A tryptophan in a loop marks one edge of a binding site on a DUF1007 family protein from Tabrizicola. Nearby lie a helix bearing tyrosines and leucines and a loop in which two histidines flank a proline. The binder is a helical miniprotein of 70 residues. All the structures and outcomes described here are computed, and none has been measured.

Target sequence, possibly a single domain of the protein: MRMIGPICGILAAGPALAHPHVFIDTTVEVILNGRNEATGIRIGWTYDELYSLYIIGDLGLDPDWDGKLTPEEVARLSGFDMNWDQGFAGDTHAAQAGAGLALSRPMEVSASYDGGKITSTHLRVFDAPVPLAGGELVIRAYDPGYYVAYAIPGGAVLTGGEGCSARVVRPDPDAAQEDLLAALAGYAPDADPEAEFPEVGATFADEVRVTCAAG

Starting binder: MKEEFFELFELMSEIRFFPGVSPETREEILQEILEEMKELMQEPDYTPEEVMEEAIEEAEEALEELEELQ

Co-folded model of the target and the binder:
């Protein structure tokens, strides 16, 4: 079951931008070992209230709509967003020195429902430890098609390591939109924006940047 | 009811990004629709389907009003 993106292949027609329909507040915990190598990322997703209602209803949970789930219902909710088929790669994108880094499928999954919003978490591990001596680790949260808008509204968390720090870099959404519209304005009116800008959602992505002091 | 949620997702997105209207006004409209849905969900006389139908109607009316301001 696809977790997110009920409409595949949304095309931006002409100068109009794709509009996200689902909003997720994202938490990022980067896990470092004793050699200042990143080994994994724990990702939290808090879904907007409307999408949360959809999922609760689709799964037949909270039948009295009081905003509370029994422990059994919480167990049924856990994993709802973790059955990634081949078309969904998790919307977490890691890179170092411009080179993309592979992440495992999700593990150690959890879910909760509080304040009308679903929060899920999962762990993803790198194929090999990523030495921070090799440069800044960059983690971006985005849906390439921009049906889902991810944000990293808080700070990032580091676990492990010594002399390391994380910062969140957030593009100004109005400036990112203006940049995208300007880029599209250089194209013929019948151009296929998806073919020219296959990762529209990346333009709006918040980033976590991790560095460690030389040492 | 899945189809009704997708229709509502589309309408709410159109309101959220409606051109020529301040972000504060767009957010206020969206919040009002969501709050009405939550109130109706607590009413014993409303089914989930009726709540969705009301929310869709409110979103459509909001869009018509915004379009008339164009």
């Amino acid at each position: 079951m696809r977790m997110i993106g009920p409409i595949c292949g949304i095309l931006a027609a002409g100068p109009a931008l794709a509009h996200p329909h689902v909003f997720i507040d994202t938490t990022v915990e980067v896990i470092l070992n004793g050699r200042n190598e990143a080994t994994g990322i724990r990702i939290g997703w808090t879904y907007d209230e409307l999408y949360s209602l959809y999922i609760i209803g689709d799964l037949g949970l909270d039948p009295d709509w009081d905003g509370k789930l029994t422990p059994e219902e919480v167990a049924r909710l856990s994993g709802f967003d973790m059955n990634w088929d081949q078309g969904f790669a998790g919307d977490t994108h890691a890179a170092q020195a411009g080179a993309g880094l592979a992440l495992s499928r999700p593990m150690e999954v959890s879910a909760s429902y509080d304040g009308g919003k679903i929060t899920s978490t999962h762990l993803r591990v790198f194929d090999a430890p990523v030495p921070l001596a090799g440069g800044e680790l960059v983690i971006r949260a985005y849906d390439p098609g921009y049906y889902v808008a991810y944000a990293i509204p808080g700070g990032a968390v580091l676990t492990g390591g010594e002399g390391c720090s994380a910062r969140v870099v957030r593009p100004d959404p109005d400036a990112a939109q203006e940049d995208l519209l300007a880029a599209l304005a250089g194209y013929a009116p019948d151009a296929d924006p998806e073919a020219e800008f296959p990762e529209v959602g990346a333009t709006f992505a918040d980033e976590v940047r991790v560095t460690c002091a030389a040492g | 009811m899945k189809e009704e949620f997708f229709e509502l997702f589309e309408l709410m997105s159109e309101i959220r990004f409606f051109p020529g209207v301040s972000p504060e006004t767009r957010e206020e409209i969206l919040q009002e629709i969501l709050e009405e849905m939550k109130e109706l969900m607590q009413e014993p006389d409303y089914t989930p389907e009726e709540v969705m139908e009301e929310a869709i109607e409110e979103a459509e009316e909001a869009l018509e009003e915004l379009e008339e301001l164009q």

At the outset, the binder's first helix lays Phe5, Phe6, Leu8 and Phe9 against the target helix carrying Leu50, Tyr51, Leu53 and Tyr54. Further along, binder residues Glu10, Ser13, Arg16 and Phe17 meet the target's stretch from His19 to Phe23. The binder's second helix reaches target Glu49 and the tryptophan, Trp65. Each step alters the working design, meaning the best one so far, and is judged against it.

The first step, L8I in the binder's first helix, is predicted to be neutral. Leucine rests against target Leu50, whereas isoleucine only grazes it, and binder Met1 and Met12 pick up contacts with target Gly57 and Leu50. The exact shape of this hydrophobic side chain seems to matter little. Leu8 stays.

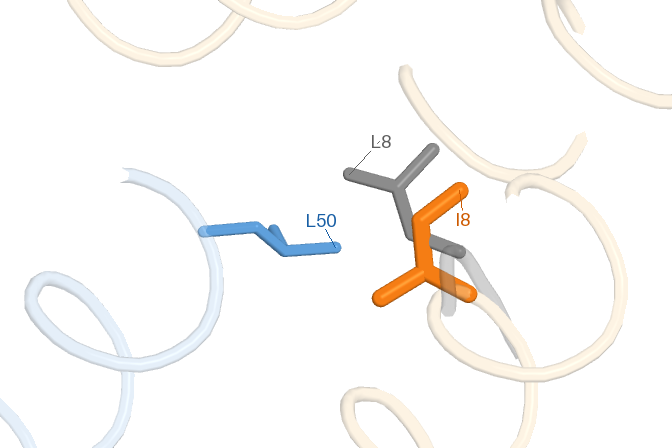
L8I beside target Leu50, with the old side chain in gray, the new one in orange and the target's residues in blue. Throughout, dashed lines are the polar contacts of just the one model drawn; the text counts only contacts that most of the models share.

With Q42R, in the second helix, computed binding goes up. Glutamine makes a hydrogen bond to the backbone of target Trp65, and arginine gives that up to lie against the tryptophan. A long, positively charged side chain is a good partner for an aromatic ring, which may explain the gain. Met1 and Met12 add the same contacts as in the neutral step before, so they are a less likely cause. Arg42 enters the working design.

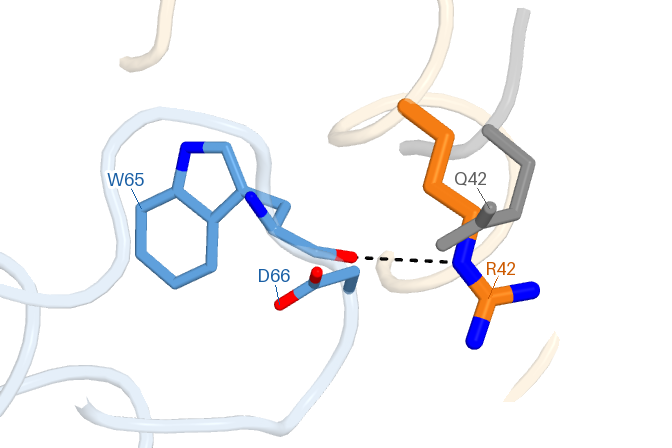
Q42R with target Trp65 and Asp66.

F17N is predicted to diminish binding sharply. Binder Phe17 covers target His19, Pro20 and Phe23, while asparagine just brushes His19. The binder also moves, and its Phe6 and Leu8 come away from the target helix. A small polar amide probably cannot replace a broad nonpolar face among these rings. Phe17 is retained.

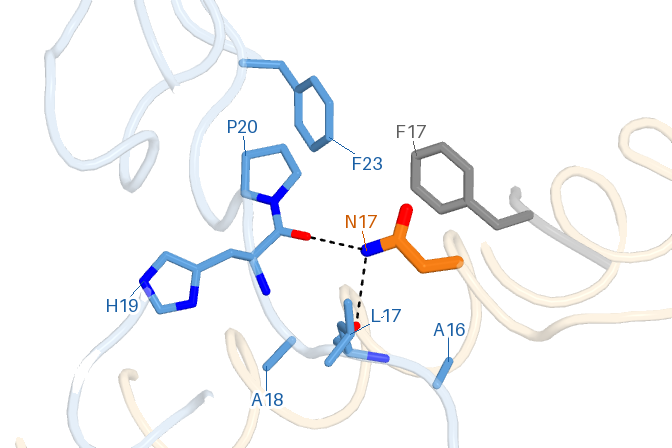
F17N with target His19, Pro20, Phe23 and neighbouring residues.

The L34Y variant is expected to be a weaker binder. Leu34, in the second helix, touches target Glu49. Tyrosine keeps that contact and reaches target Leu53 too, but the salt bridge from binder Lys38 to Glu49 disappears. The larger ring may disturb the charge pair, so an added contact need not be a net gain. The edit is dropped.

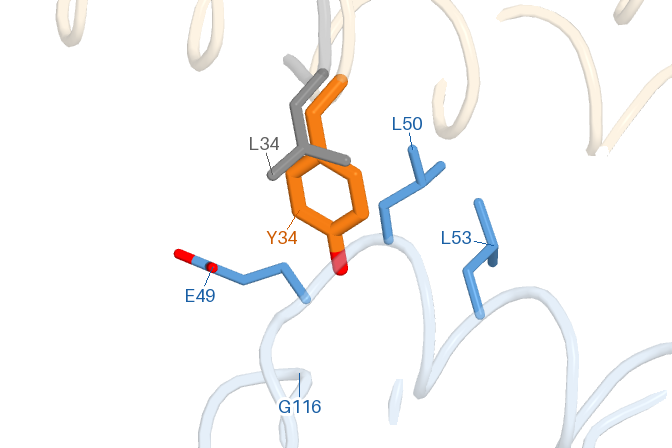
L34Y near target Glu49, Leu50 and Leu53.

Computed binding goes down steeply with R42I. Where arginine lies against target Trp65, isoleucine hardly reaches it. The binder settles differently, with its Pro48 meeting Trp65 and its Phe17 losing target Phe23. Both glutamine and arginine engage the tryptophan, which suggests that this position needs length and flexibility more than a short, branched hydrophobic group. Arg42 remains.

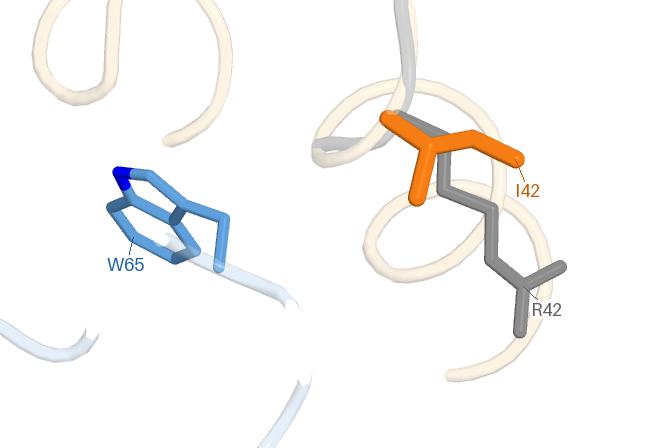
R42I beside target Trp65, with the old binder superimposed on the new pose.

E10Y, in the first helix, is predicted to be deleterious. Glutamate's hydrogen bond to target His21 gives way to simple contact between tyrosine and the histidine, and binder Met1 leaves target Gly57. The contacts do not settle the cause, though a bulky, rigid ring may fit here less well than a flexible chain. The working design is unchanged.

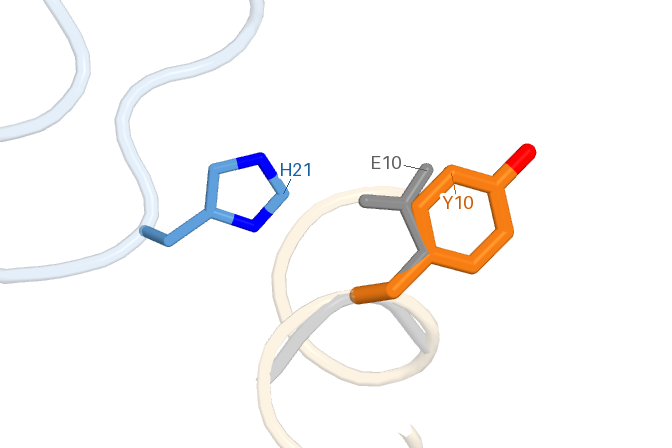
E10Y beside target His21, with the old binder overlaid on the new pose.

The next step combines F6I, L34Y and R42P, and the variant is predicted to bind far worse. The original residues touch target Tyr54, Glu49 and Trp65, respectively, but the variant cannot be placed reliably enough to read new contacts. Proline tends to disrupt helices, and L34Y is already unfavorable alone, yet the loss cannot be assigned to one edit. All three are discarded.

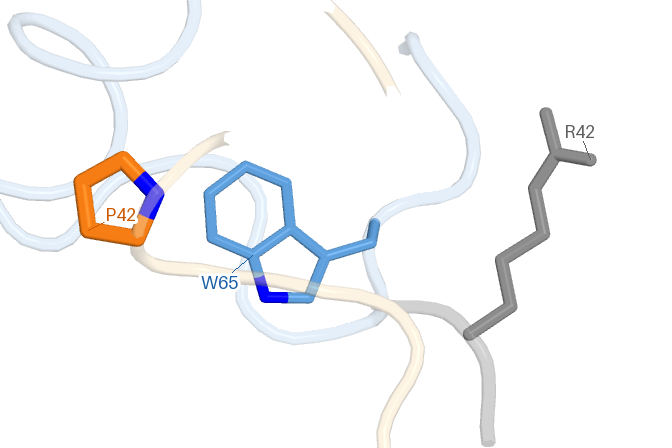
R42P near target Trp65, with the variant laid onto the earlier design's pose.

F6N on its own is predicted to diminish binding. Binder Phe6 leans on target Tyr54, while asparagine finds no lasting partner. As the binder repositions, its Lys2 also loses Tyr54 and its Leu8 loses Leu50, and new contacts elsewhere do not compensate. A large nonpolar residue here may help seat the first helix. Phe6 is kept.

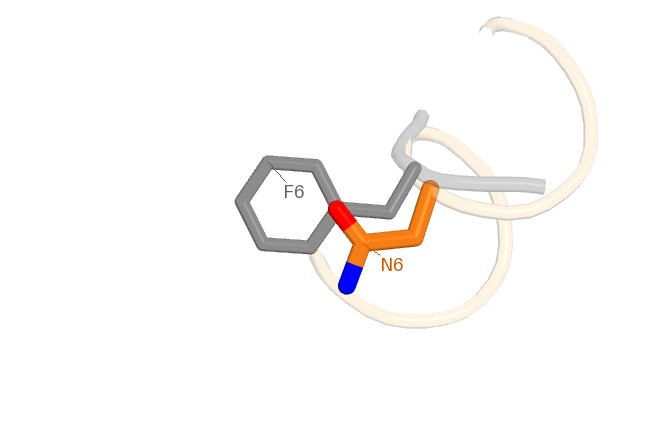
F6N with the old binder overlaid on the new pose and no target residue near enough to be drawn.

F9M is predicted to boost binding. Phe9 sits in the middle of the interface, among target His21, Leu50, Tyr51 and Tyr54. Methionine keeps His21 and reaches target Tyr147 in place of the others. Around it, binder Phe5 gains Tyr51 and Met1 gains Tyr54 and Asp58, while Lys2 and Phe6 loosen from Tyr54. The contacts offer no simple explanation, but a slimmer, flexible hydrophobic chain may fit more easily among the target's rings. Met9 is carried forward.

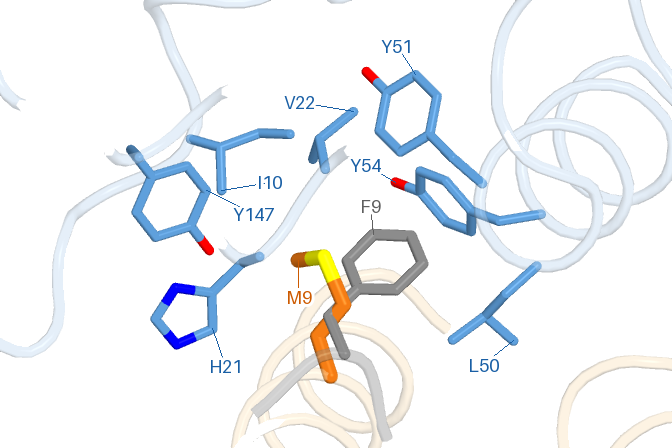
F9M among target His21, Leu50, Tyr51, Tyr54 and Tyr147.

F5R leaves computed binding about where it is. Binder Phe5 touches target Leu50, Tyr51 and Tyr54. Arginine keeps only Tyr54 of these, adding a hydrogen bond that involves the backbone and a salt bridge to target Asp58. The binder shifts, and its Met1 loses its contacts. The polar gains appear to roughly offset the lost nonpolar contact, and the edit is not adopted.

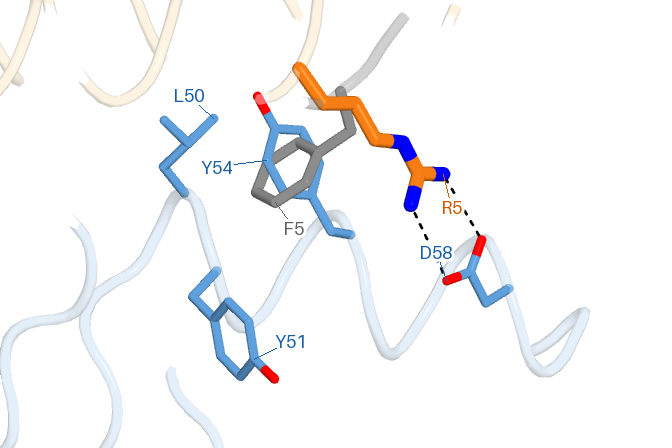
F5R with target Leu50, Tyr51, Tyr54 and Asp58.

Together, K2R, F5W and E10R are predicted to be beneficial. Binder Lys2 only skims target Tyr54, whereas arginine lies against it and forms a salt bridge with target Asp58, despite coming close to the like charge of the target's own Arg2. Trp5 covers target Leu50, Leu53 and Tyr54, exchanging Tyr51 for Leu53. Arg10 touches target His21 without glutamate's hydrogen bond. Binder Phe6 also regains Tyr54, and Leu8 and Met9 meet Leu50, while Met1 lets go. The charge pair and the broader ring are both plausible contributors, but no edit can be credited separately. All three join the working design.

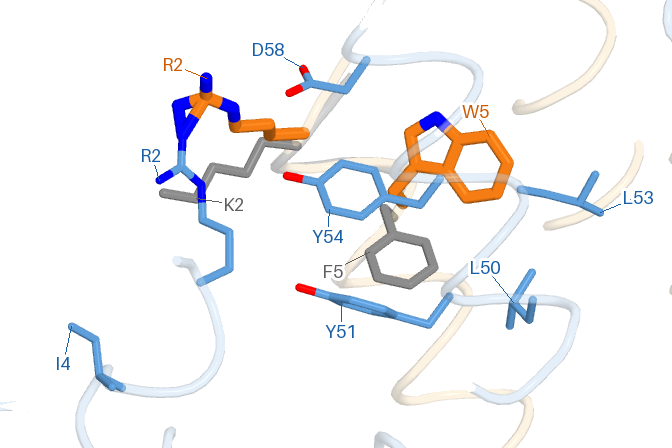
F5W and K2R with target Arg2, Leu50, Tyr51, Leu53, Tyr54 and Asp58.

A variant carrying R2N, L8H and S13G is expected to be a weaker binder. Asn2 has no stable contact, so the salt bridge to target Asp58 is gone. His8 leaves target Leu50 to hydrogen-bond with Tyr54. Gly13 lacks the hydroxyl with which serine bonds to the backbone of target Pro20, and it loses His21 as well. Binder Trp5 also slips off the target's leucines. Any of these losses could matter, and none of the edits is kept.

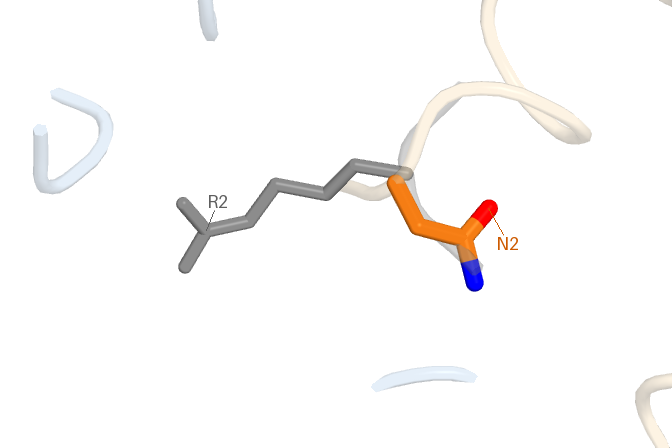
R2N with the old binder superimposed on the new pose and no target residue within drawing range.

L8M makes no clear difference to computed binding. Methionine rests against target Leu50 just as leucine does. Taken with L8I, this suggests that several medium-sized hydrophobic residues serve equally well. The working design keeps Leu8.

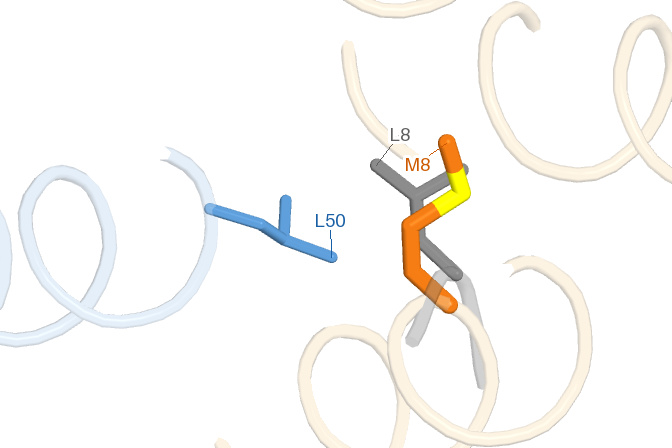
L8M beside target Leu50.

R16I is predicted to be strongly deleterious. Binder Arg16, in the first helix, lies against target Phe23, but isoleucine makes only glancing contact with His19. The binder moves, and its Arg2 and Phe6 lose target Tyr54 at the other end of the helix. As at position 42, arginine's reach and its suitability for an aromatic face may be what isoleucine lacks. Arg16 stays.

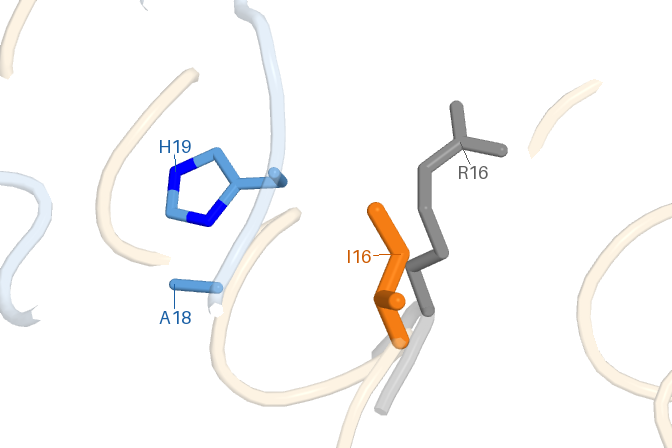
R16I near target Ala18 and His19, with the old binder overlaid on the new pose.

R10M is predicted to be neutral. Both side chains touch target His21, and nothing else changes at the interface. A positive charge therefore seems unnecessary here, and the result fits the idea that flexible chains suit this spot better than tyrosine does. Arg10 is left in place.

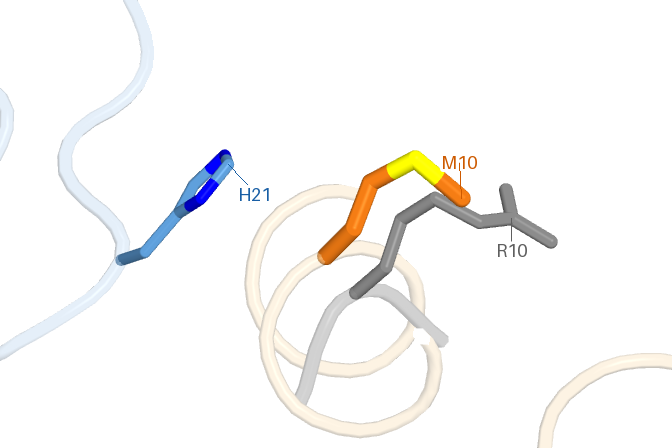
R10M beside target His21.

With R2N, F17Y and L34A combined, computed binding goes down a long way. The edits replace the binder's partner for target Asp58, add a hydroxyl to the ring facing His19, Pro20 and Phe23, and trim the side chain touching Glu49 and Leu50. No dependable arrangement of the complex emerges, so the new contacts are unknown, and the result says little about F17Y alone. The set is rejected.

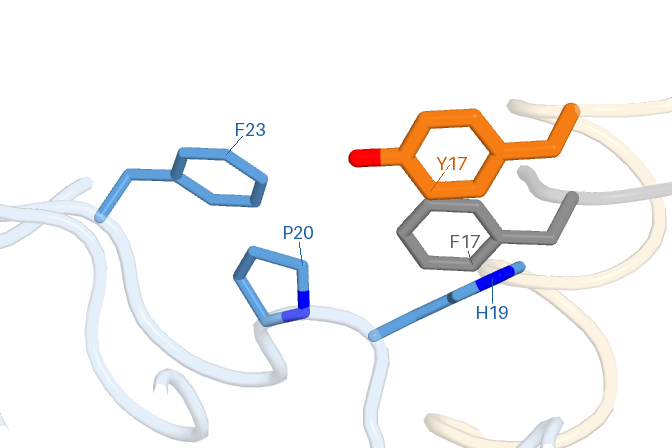
F17Y with target His19, Pro20 and Phe23.

The combination of R2S, F6S and R16Y is predicted to bind much worse. Ser2 loses the salt bridge to target Asp58 and scarcely meets Tyr54. Ser6 no longer holds Tyr54, and Tyr16 fails to take over arginine's contact with target Phe23. The binder shifts, and its Met9 loses Tyr51 and Tyr54. This agrees with the single edits at positions 6 and 16, although the shares cannot be separated. The working design stands.

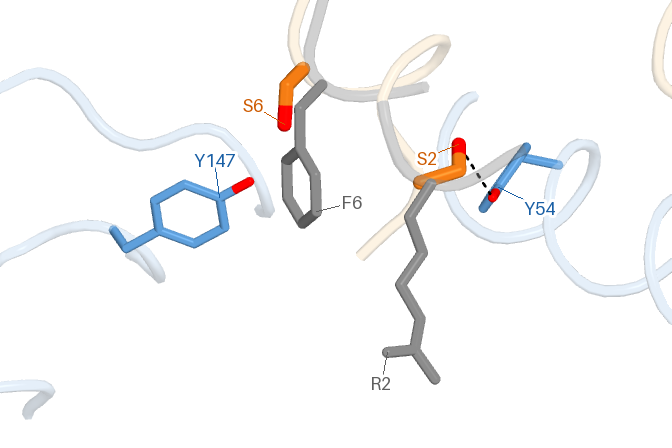
R2S and F6S near target Tyr54 and Tyr147, with the old binder superimposed on the new pose.

The best design overall carries K2R, F5W, F9M, E10R and Q42R. It is predicted to bind far better than the starting design, and its interface is modelled with confidence.

Final binder: MREEWFELMRLMSEIRFFPGVSPETREEILQEILEEMKELMREPDYTPEEVMEEAIEEAEEALEELEELQ

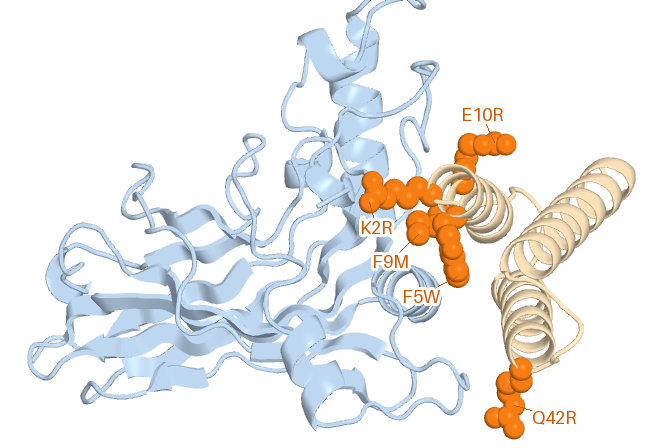
The whole final complex, with the target in pale blue, the binder in pale orange and the side chains that differ from the start as orange spheres.

For this target, the predictions favor a binder whose first helix spans two patches. Against target Leu50, Tyr51, Leu53 and Tyr54, they favor aromatic residues at binder positions 5 and 6 and a flexible methionine at 9, with arginine at 2 to pair with target Asp58. Support for Arg2 and Trp5 comes only from combined edits, and arginine at 5 does about as well as phenylalanine. Against the target's stretch from His19 to Phe23, they favor arginine at 16 and phenylalanine at 17, with serine at 13 supplying a modelled hydrogen bond. Position 8 accepts leucine, isoleucine or methionine, and position 10 accepts arginine or methionine.

On the second helix, the predictions favor arginine at 42 against target Trp65, and leucine at 34 beside an intact salt bridge from binder Lys38 to target Glu49. They argue against tyrosine at 10 or 34 and against a small polar residue at 6. The largest predicted losses from single edits come from asparagine at 17 and isoleucine at 16 or 42, each of which gives up contact with one or more of the target's aromatic rings.